# Nanobody substitutions at an interface with ribosomal protein eL31

The target was large ribosomal subunit protein eL31 from the TACK group.

Target sequence: MSEEESKTRETVEEPIAEEDIVLERIYIVPLWKVRSRGRGLHRTKKAVRFLRQFIARHMKNPNVKISTDVNEELWKDGIRNPPRRIKVRVVLTKDDTVWVLPPKE

Starting nanobody (the binder), numbered sequentially rather than by an antibody scheme: QVQLVESGGGLVQAGDSLTLSCAASGRTDDIVRIGWFRQHPGKEREFVASIYSVADALYYADSVKGRFTISRDDVKNMVYLQMNSLKPEDTAVYYCAAKVIVEYGGEEKLRDYWGQGTQVTVSS

Predicted starting complex, target first:
């Protein structure tokens, strides 16, 4: 009962030191095509997958980690209602990890 | 699979210039980062310079900034390290290295590939 709930809560974003940043970009990712083509029950899951694939393609790196904050934005309206687009800050670090973060002010 | 072959090493005098070349072959489209490391006698390999496939972003170790320039020719699948103002402290074996996308168990991962190394010796 409780262990499944604690696994769901273990998505924790690691802090990124500025000295480790190789490249930083802003993307506005369109999610509406995935919403219109989905089966309806899993639109948000498909939108998350599309976001990961979009960033991996544009950053030419499959090692993509979506931050907790971005994941919460994608899921905030449930499994069927992903946002039509999402603005993200994408950071490549020296260890070849591509972080997908919320935009800064 | 990627194969990396270095060339261009040798013996030079302090103040001289030297260009190292790295020929990449195989699945070169899967390279996410390619560059150079060096190993001084009795020490561990250290980073020198790299090119990231995204936006051709360049990164240099502080010890070589302003003296070394990394570049590549995508048509020939060659990566070059132009080394200017060489010092005896630059004496090392220089390795071409790449981080490459590989598929393992249906999952994409990153794997390191290394060349054989080329000796650079800078005499005073």

All structures and binding changes reported here were predicted by computation, not observed experimentally.

## The three CDR loops

Variant 1 combined p.Arg33Ser, p.Tyr52Leu and p.Ile101Arg. Binder Arg33 had formed a salt bridge with target Asp96, Tyr52 had packed against target Val22 and Leu92, and Ile101 against target Pro62. Relative to the starting design, the predicted interaction was much weaker. No reliable pose emerged, plausibly because a charge pair and two nonpolar contacts were disturbed together.

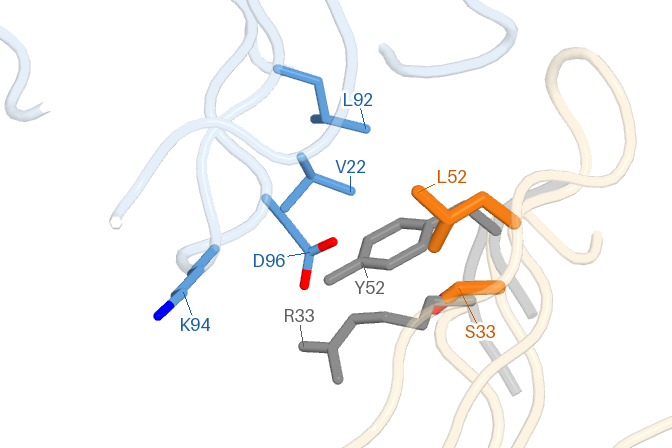
Substitutions p.Tyr52Leu and p.Arg33Ser near target Val22, Leu92, Lys94 and Asp96, with old side chains gray, new ones orange and target residues blue. These views use one predicted model apiece and draw its polar contacts as dashes; the text counts only contacts that most of the models share.

Variant 2 applied p.Asp30Ser, p.Glu103Thr and p.Glu107Arg to three binder residues lacking stable target contacts. Scoring suggested essentially unchanged binding. The replacements also made no lasting contact, so charge at these positions appeared to matter little. The starting design remained the current lead.

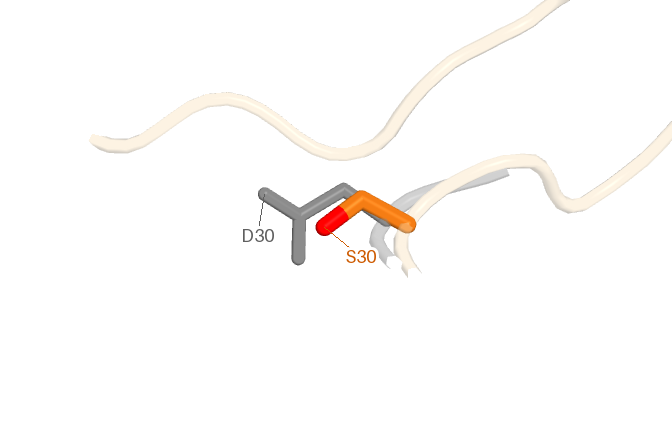
Substitution p.Asp30Ser, with no target residue close enough to be drawn.

Variant 3 carried p.Tyr52His, p.Ile101His and p.Leu110Phe. Binder Tyr52 had rested on target Val22 and Leu92, and the other two on target Pro62. This variant was predicted to bind far worse, and could not be placed with confidence. Histidine may have been too polar for these surfaces, although the phenylalanine could also have contributed.

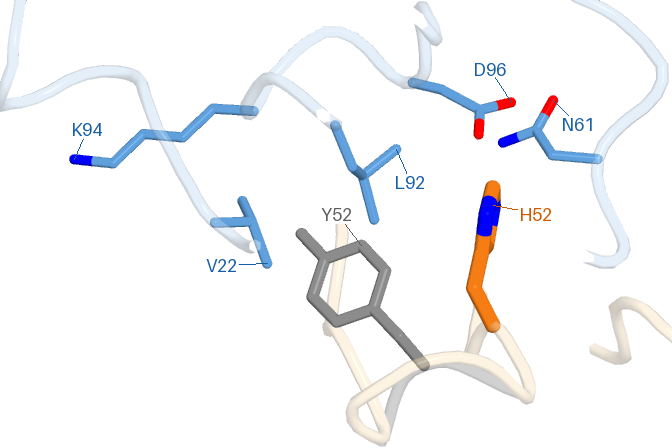
Substitution p.Tyr52His near target Val22, Leu92, Lys94 and Asp96.

## CDR2 and the target surface around Arg25 and Lys94

Variant 4 introduced p.Ala55Glu, p.Ile101Thr and p.Glu107Tyr. Binder Ala55 had grazed target Arg25, Ile101 had lain against target Pro62, and Glu107 had no regular partner. The substitutions strengthened the predicted interaction, and this variant became the current lead. Glu55 packed against target Leu23 and Arg25, forming a salt bridge with the latter. Thr101 kept the proline contact, and Tyr107 stayed unengaged. Binder Val32 also reached target Asn61, while binder Tyr59 moved its hydrogen bond from target Lys94 to the backbone of target Glu19. The new charge pair may have helped, but was not tested alone.

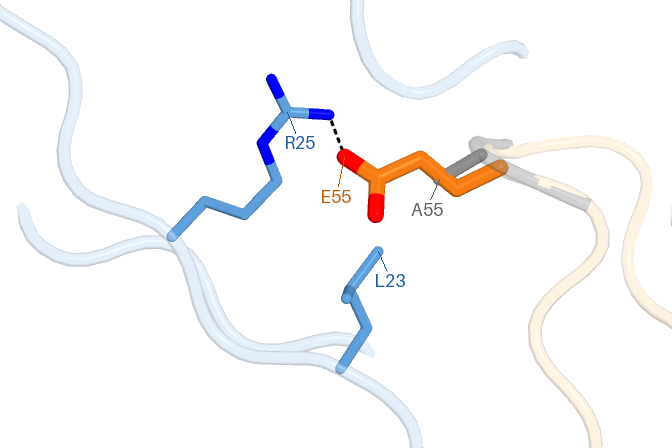
Substitution p.Ala55Glu beside target Leu23 and Arg25.

Variant 5 comprised p.Arg33Phe, p.Glu55Leu and p.Tyr59Trp. The first two binder residues had formed salt bridges with target Asp96 and Arg25, respectively, while Tyr59 had contacted target Glu19, Val22 and Lys94. Scoring suggested much poorer binding. No dependable pose was found. Removing both salt bridges was a plausible cause, leaving the tryptophan's own effect unknown.

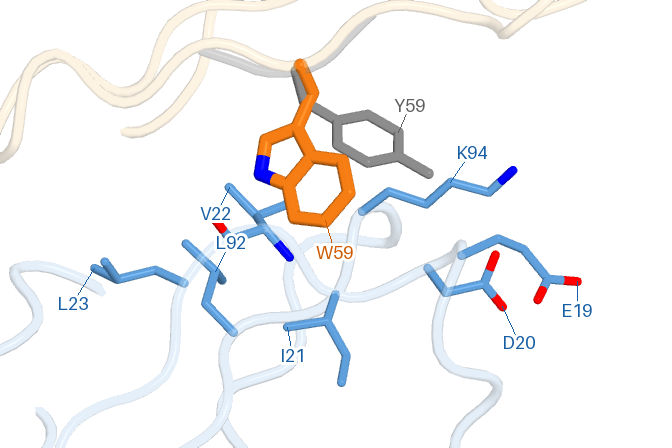
Substitution p.Tyr59Trp, overlaid on the earlier design's pose, near target Glu19, Val22 and Lys94.

Variant 6 brought together p.Tyr52Trp, p.Glu55Ala and p.Lys109Arg. Binder Tyr52 had packed against target Val22 and Leu92 and hydrogen-bonded to the target Lys94 backbone. Glu55 had paired with target Arg25, and Lys109 had brushed target Pro62. The variant was expected to bind better and became the current lead. Trp52 covered target Val22, Leu92 and Lys94 and hydrogen-bonded to target Asp96, whereas Ala55 and Arg109 made only marginal contact. Binder Arg33 gained a hydrogen bond to the target Lys94 backbone, and binder Tyr59 switched back from target Glu19 to Lys94. The indole, a broad ring with a hydrogen-bond donor, probably suited this mixed nonpolar and acidic patch. The salt bridge to target Arg25 was evidently dispensable.

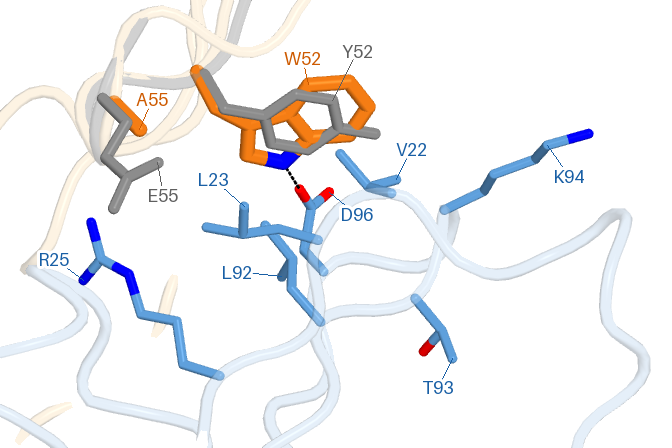
Substitutions p.Tyr52Trp and p.Glu55Ala near target Val22, Leu23, Arg25, Leu92, Lys94 and Asp96.

Variant 7 paired p.Tyr59Trp with p.Tyr107Glu. Binder Tyr59 had packed against and hydrogen-bonded to target Lys94, while Tyr107 had no stable contact. Relative to the current lead, the modelled interaction was stronger, and both substitutions were carried forward. Trp59 lacked the hydrogen bond but lay against both target Val22 and Lys94. Since Glu107 remained unengaged, broader packing was the likelier explanation. This also suggested that the same tryptophan had not been the main liability in variant 5.

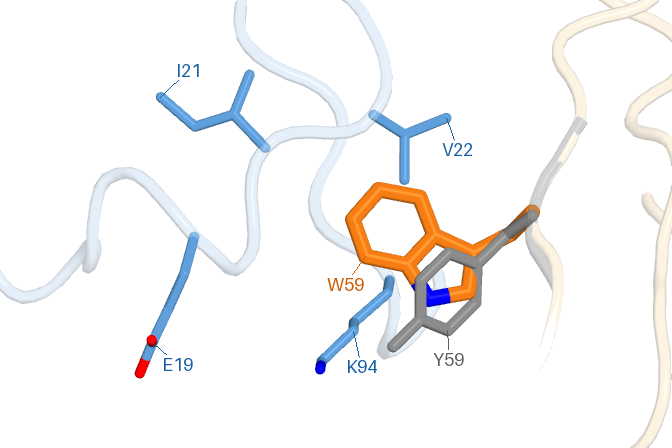
Substitution p.Tyr59Trp near target Glu19, Ile21, Val22 and Lys94.

## The target loop around Pro62 and its flanks

Variant 8 consisted of p.Glu108Arg and p.Leu110Glu. Binder Glu108 had only skimmed target Pro62, whereas Leu110 had packed against target Pro62 and Asn63. Scoring suggested far poorer binding. Arg108 reached target Asn63, but Glu110 made no persistent contact. A carboxylate was probably a poor replacement for leucine against the nonpolar proline ring.

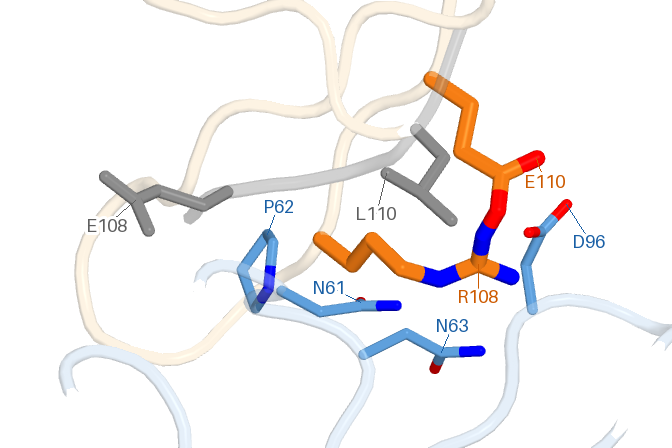
Substitutions p.Leu110Glu and p.Glu108Arg near target Asn61, Pro62, Asn63 and Asp96.

Variant 9 contained p.Val32Ala, p.Trp59Tyr and p.Arg109Tyr. Binder Val32 had rested on target Asn61, Trp59 on target Val22 and Lys94, and Arg109 only lightly on target Pro62. This variant was predicted to bind much worse. The pose shifted: Ala32 merely grazed target Lys60, Tyr59 had no steady partner, and Tyr109 remained marginal. Shrinking two packing residues together may have loosened the fit.

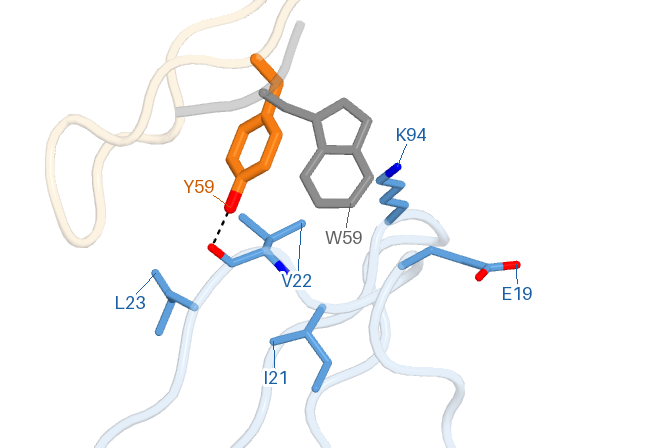
Substitution p.Trp59Tyr near target Ile21, Val22 and Lys94.

Variant 10 combined p.Ser53Thr, p.Val54Trp and p.Arg109Gln. Binder Val54 had packed against target Leu23 and Met59, while Ser53 and Arg109 had brushed target Lys60 and Pro62, respectively. The predicted interaction was weaker than the current lead's. Trp54 contacted target Arg25, Met59 and Lys60, Thr53 disengaged, and Gln109 stayed peripheral. Binder Trp59 gained target Asp20 and Ile21, but binder Val32 and Thr101 lost target Asn61 and Pro62. The bulk at position 54 may have pushed the binder away from that loop.

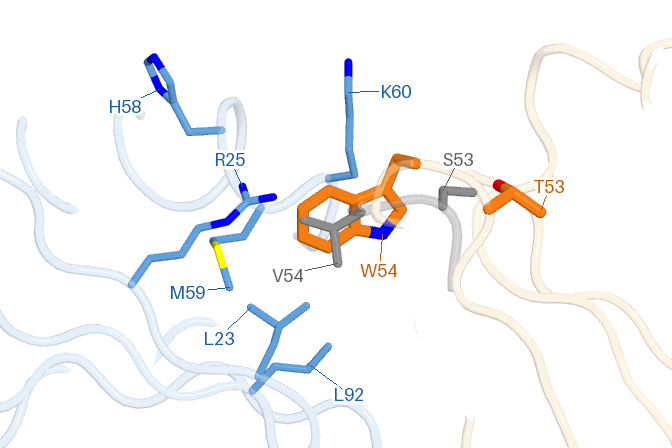
Substitutions p.Val54Trp and p.Ser53Thr near target Leu23, Arg25, Met59 and Lys60.

## The surface spanning target Val22, Asp96 and Pro62

Variant 11 carried p.Arg33Ala, p.Trp59Arg and p.Lys99Ala. Binder Arg33 had engaged target Asp96 and the Lys94 backbone, Lys99 had also touched target Asp96, and Trp59 had covered target Val22 and Lys94. Scoring suggested much poorer binding, with no trustworthy pose. Target Asp96 had lost both positive partners, and Arg59 may additionally have been repelled by target Lys94.

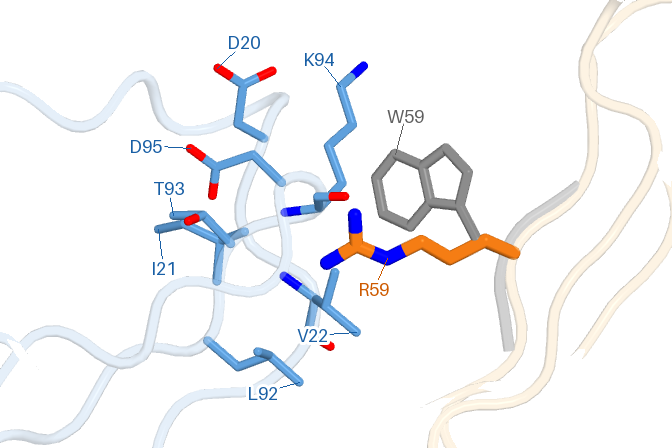
Substitution p.Trp59Arg, overlaid on the earlier design's pose, near target Val22 and Lys94.

Variant 12 introduced p.Arg33Val, p.Ala57Val and p.Thr101Ser. Binder Arg33 had bonded to target Lys94 and Asp96, Ala57 had grazed target Val22, and Thr101 had packed against target Pro62. The variant was expected to bind far worse, and its placement was uncertain. Like every other replacement tried at position 33, valine could not form the salt bridge, the likeliest shared cause of these losses.

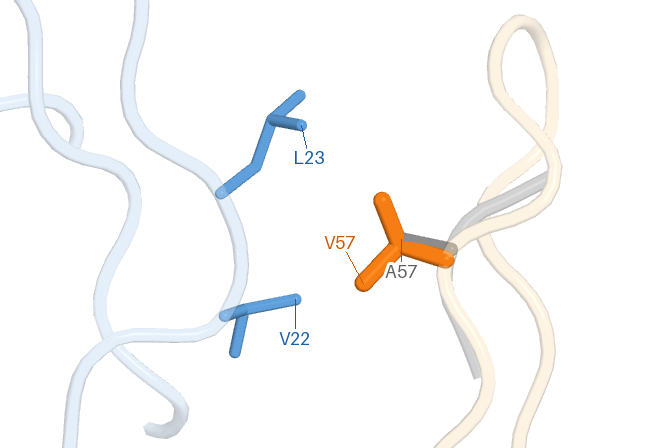
Substitution p.Ala57Val, overlaid on the earlier design's pose, beside target Val22 and Leu23.

Variant 13 comprised p.Val32Ile, p.Trp52Tyr and p.Ala55Val. Binder Val32 had contacted target Asn61, Trp52 had spanned target Val22, Leu92, Lys94 and Asp96, and Ala55 had skimmed target Leu23 and Arg25. Relative to the current lead, the computed interaction was much weaker, and no convincing pose was obtained. Tyrosine had supported a pose in earlier designs, so its return was an incomplete explanation. Crowding at positions 32 and 55 may have contributed.

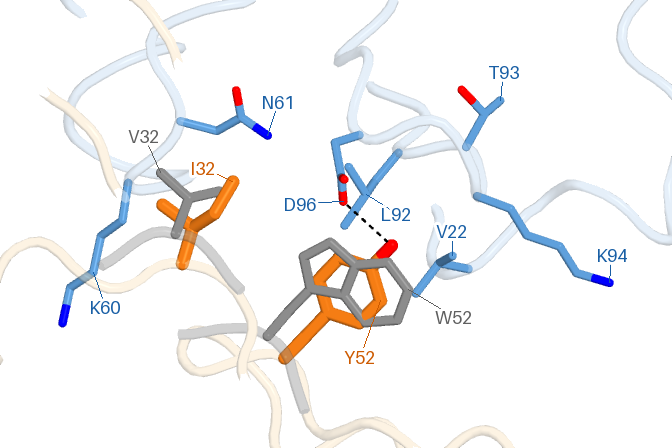
Substitutions p.Trp52Tyr and p.Val32Ile near target Val22, Asn61, Leu92, Lys94 and Asp96.

Variant 14 applied p.Trp52Leu, p.Ala55Asp and p.Glu108Asp. Binder Trp52 had made the same four-residue contact, while Ala55 had lightly touched target Leu23 and Arg25, and Glu108 target Pro62. Scoring suggested far poorer binding. Leu52 retained only target Val22 and Leu92. Asp55 formed a salt bridge with target Arg25, Asp108 packed against target Pro62, and binder Lys99 gained a salt bridge with target Asp96. These additions apparently could not offset the missing indole.

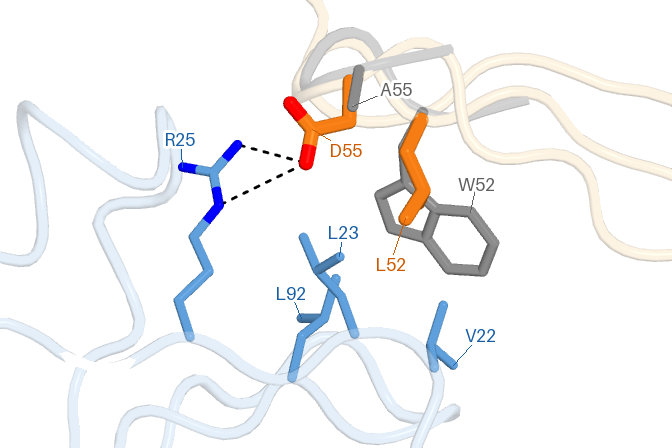
Substitutions p.Trp52Leu and p.Ala55Asp, with the old binder overlaid on the new pose, near target Val22, Leu23, Arg25 and Leu92.

Variant 15 contained p.Trp59Phe, p.Lys99Arg and p.Thr101Tyr. Binder Trp59 had lain against target Val22 and Lys94, Lys99 against target Asp96, and Thr101 against target Pro62. This variant was predicted to bind much worse. Phe59 kept both partners, Arg99 formed a salt bridge with target Asp96, and Tyr101 spread across target Lys60, Asn61 and Pro62. Binder Asp30 paired with target Lys60, to which binder Val32 also moved from target Asn61. However, binder Arg33 and Trp52 lost their hydrogen bonds to target Lys94 and Asp96, although Trp52 now packed against the latter. The large tyrosine may have disturbed this network.

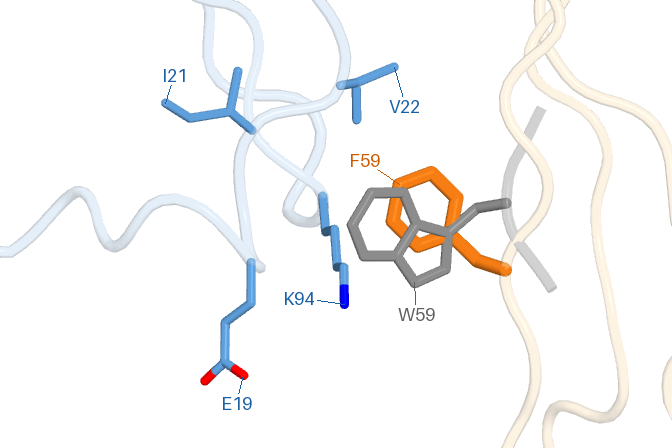
Substitution p.Trp59Phe near target Glu19, Ile21, Val22 and Lys94.

Variant 16 paired p.Lys99Leu with p.Thr101Arg, at binder residues that had packed against target Asp96 and Pro62, respectively. The predicted interaction was far weaker than the current lead's. Both contacts persisted, and Arg101 added a hydrogen bond to the target Lys60 backbone, so the contacts alone did not explain the decline. Losing a positive charge beside target Asp96 was one possibility.

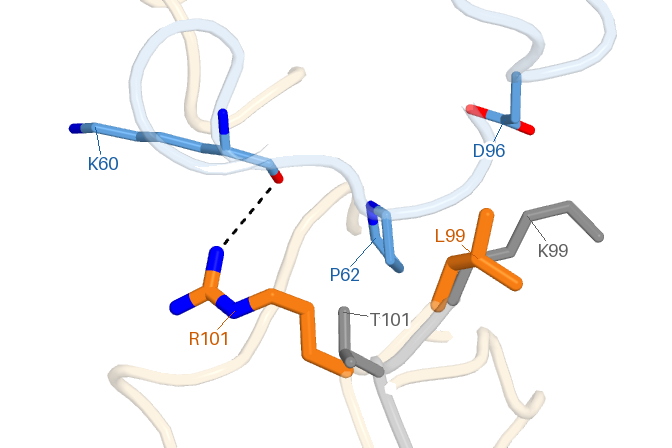
Substitutions p.Thr101Arg and p.Lys99Leu near target Lys60, Pro62 and Asp96.

## The interface as a whole

Variant 7 was the best design overall, with a confidently modelled interface and far better predicted binding than the starting nanobody. It retained p.Tyr52Trp, p.Tyr59Trp, p.Ile101Thr and p.Lys109Arg.

Final sequence: QVQLVESGGGLVQAGDSLTLSCAASGRTDDIVRIGWFRQHPGKEREFVASIWSVADALWYADSVKGRFTISRDDVKNMVYLQMNSLKPEDTAVYYCAAKVTVEYGGEERLRDYWGQGTQVTVSS

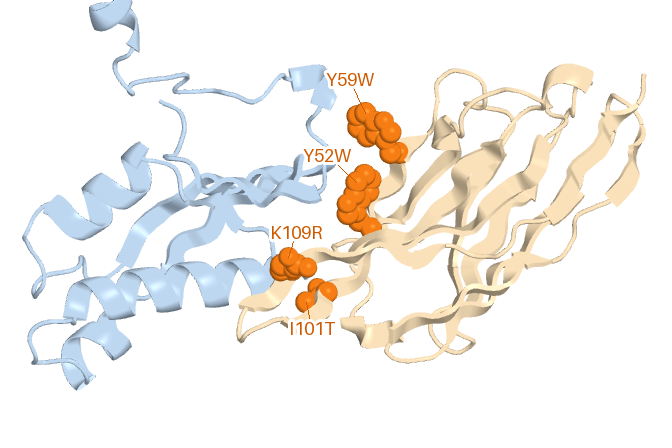
The final complex, with the target pale blue, the binder pale orange and side chains that differ from the start as orange spheres.

Although no substitution was tested alone, the predictions favored tryptophan at binder positions 52 and 59. The first covered target Val22, Leu92 and Lys94 while hydrogen-bonding to target Asp96, and the second extended the packing on target Val22 and Lys94. They also favored positive side chains, binder Arg33 and Lys99, beside target Asp96.

Elsewhere, modest side chains were preferred: binder Val32 against target Asn61, Val54 against target Leu23 and Met59, and Thr101 and Leu110 against target Pro62. A salt bridge to target Arg25 was optional, and binder positions 30, 103 and 107 appeared tolerant. The predictions argued against replacing Arg33, shrinking either tryptophan, adding bulk at positions 54 or 101, or placing an acid at position 110. New peripheral contacts did not rescue predicted binding when these central ones were disturbed.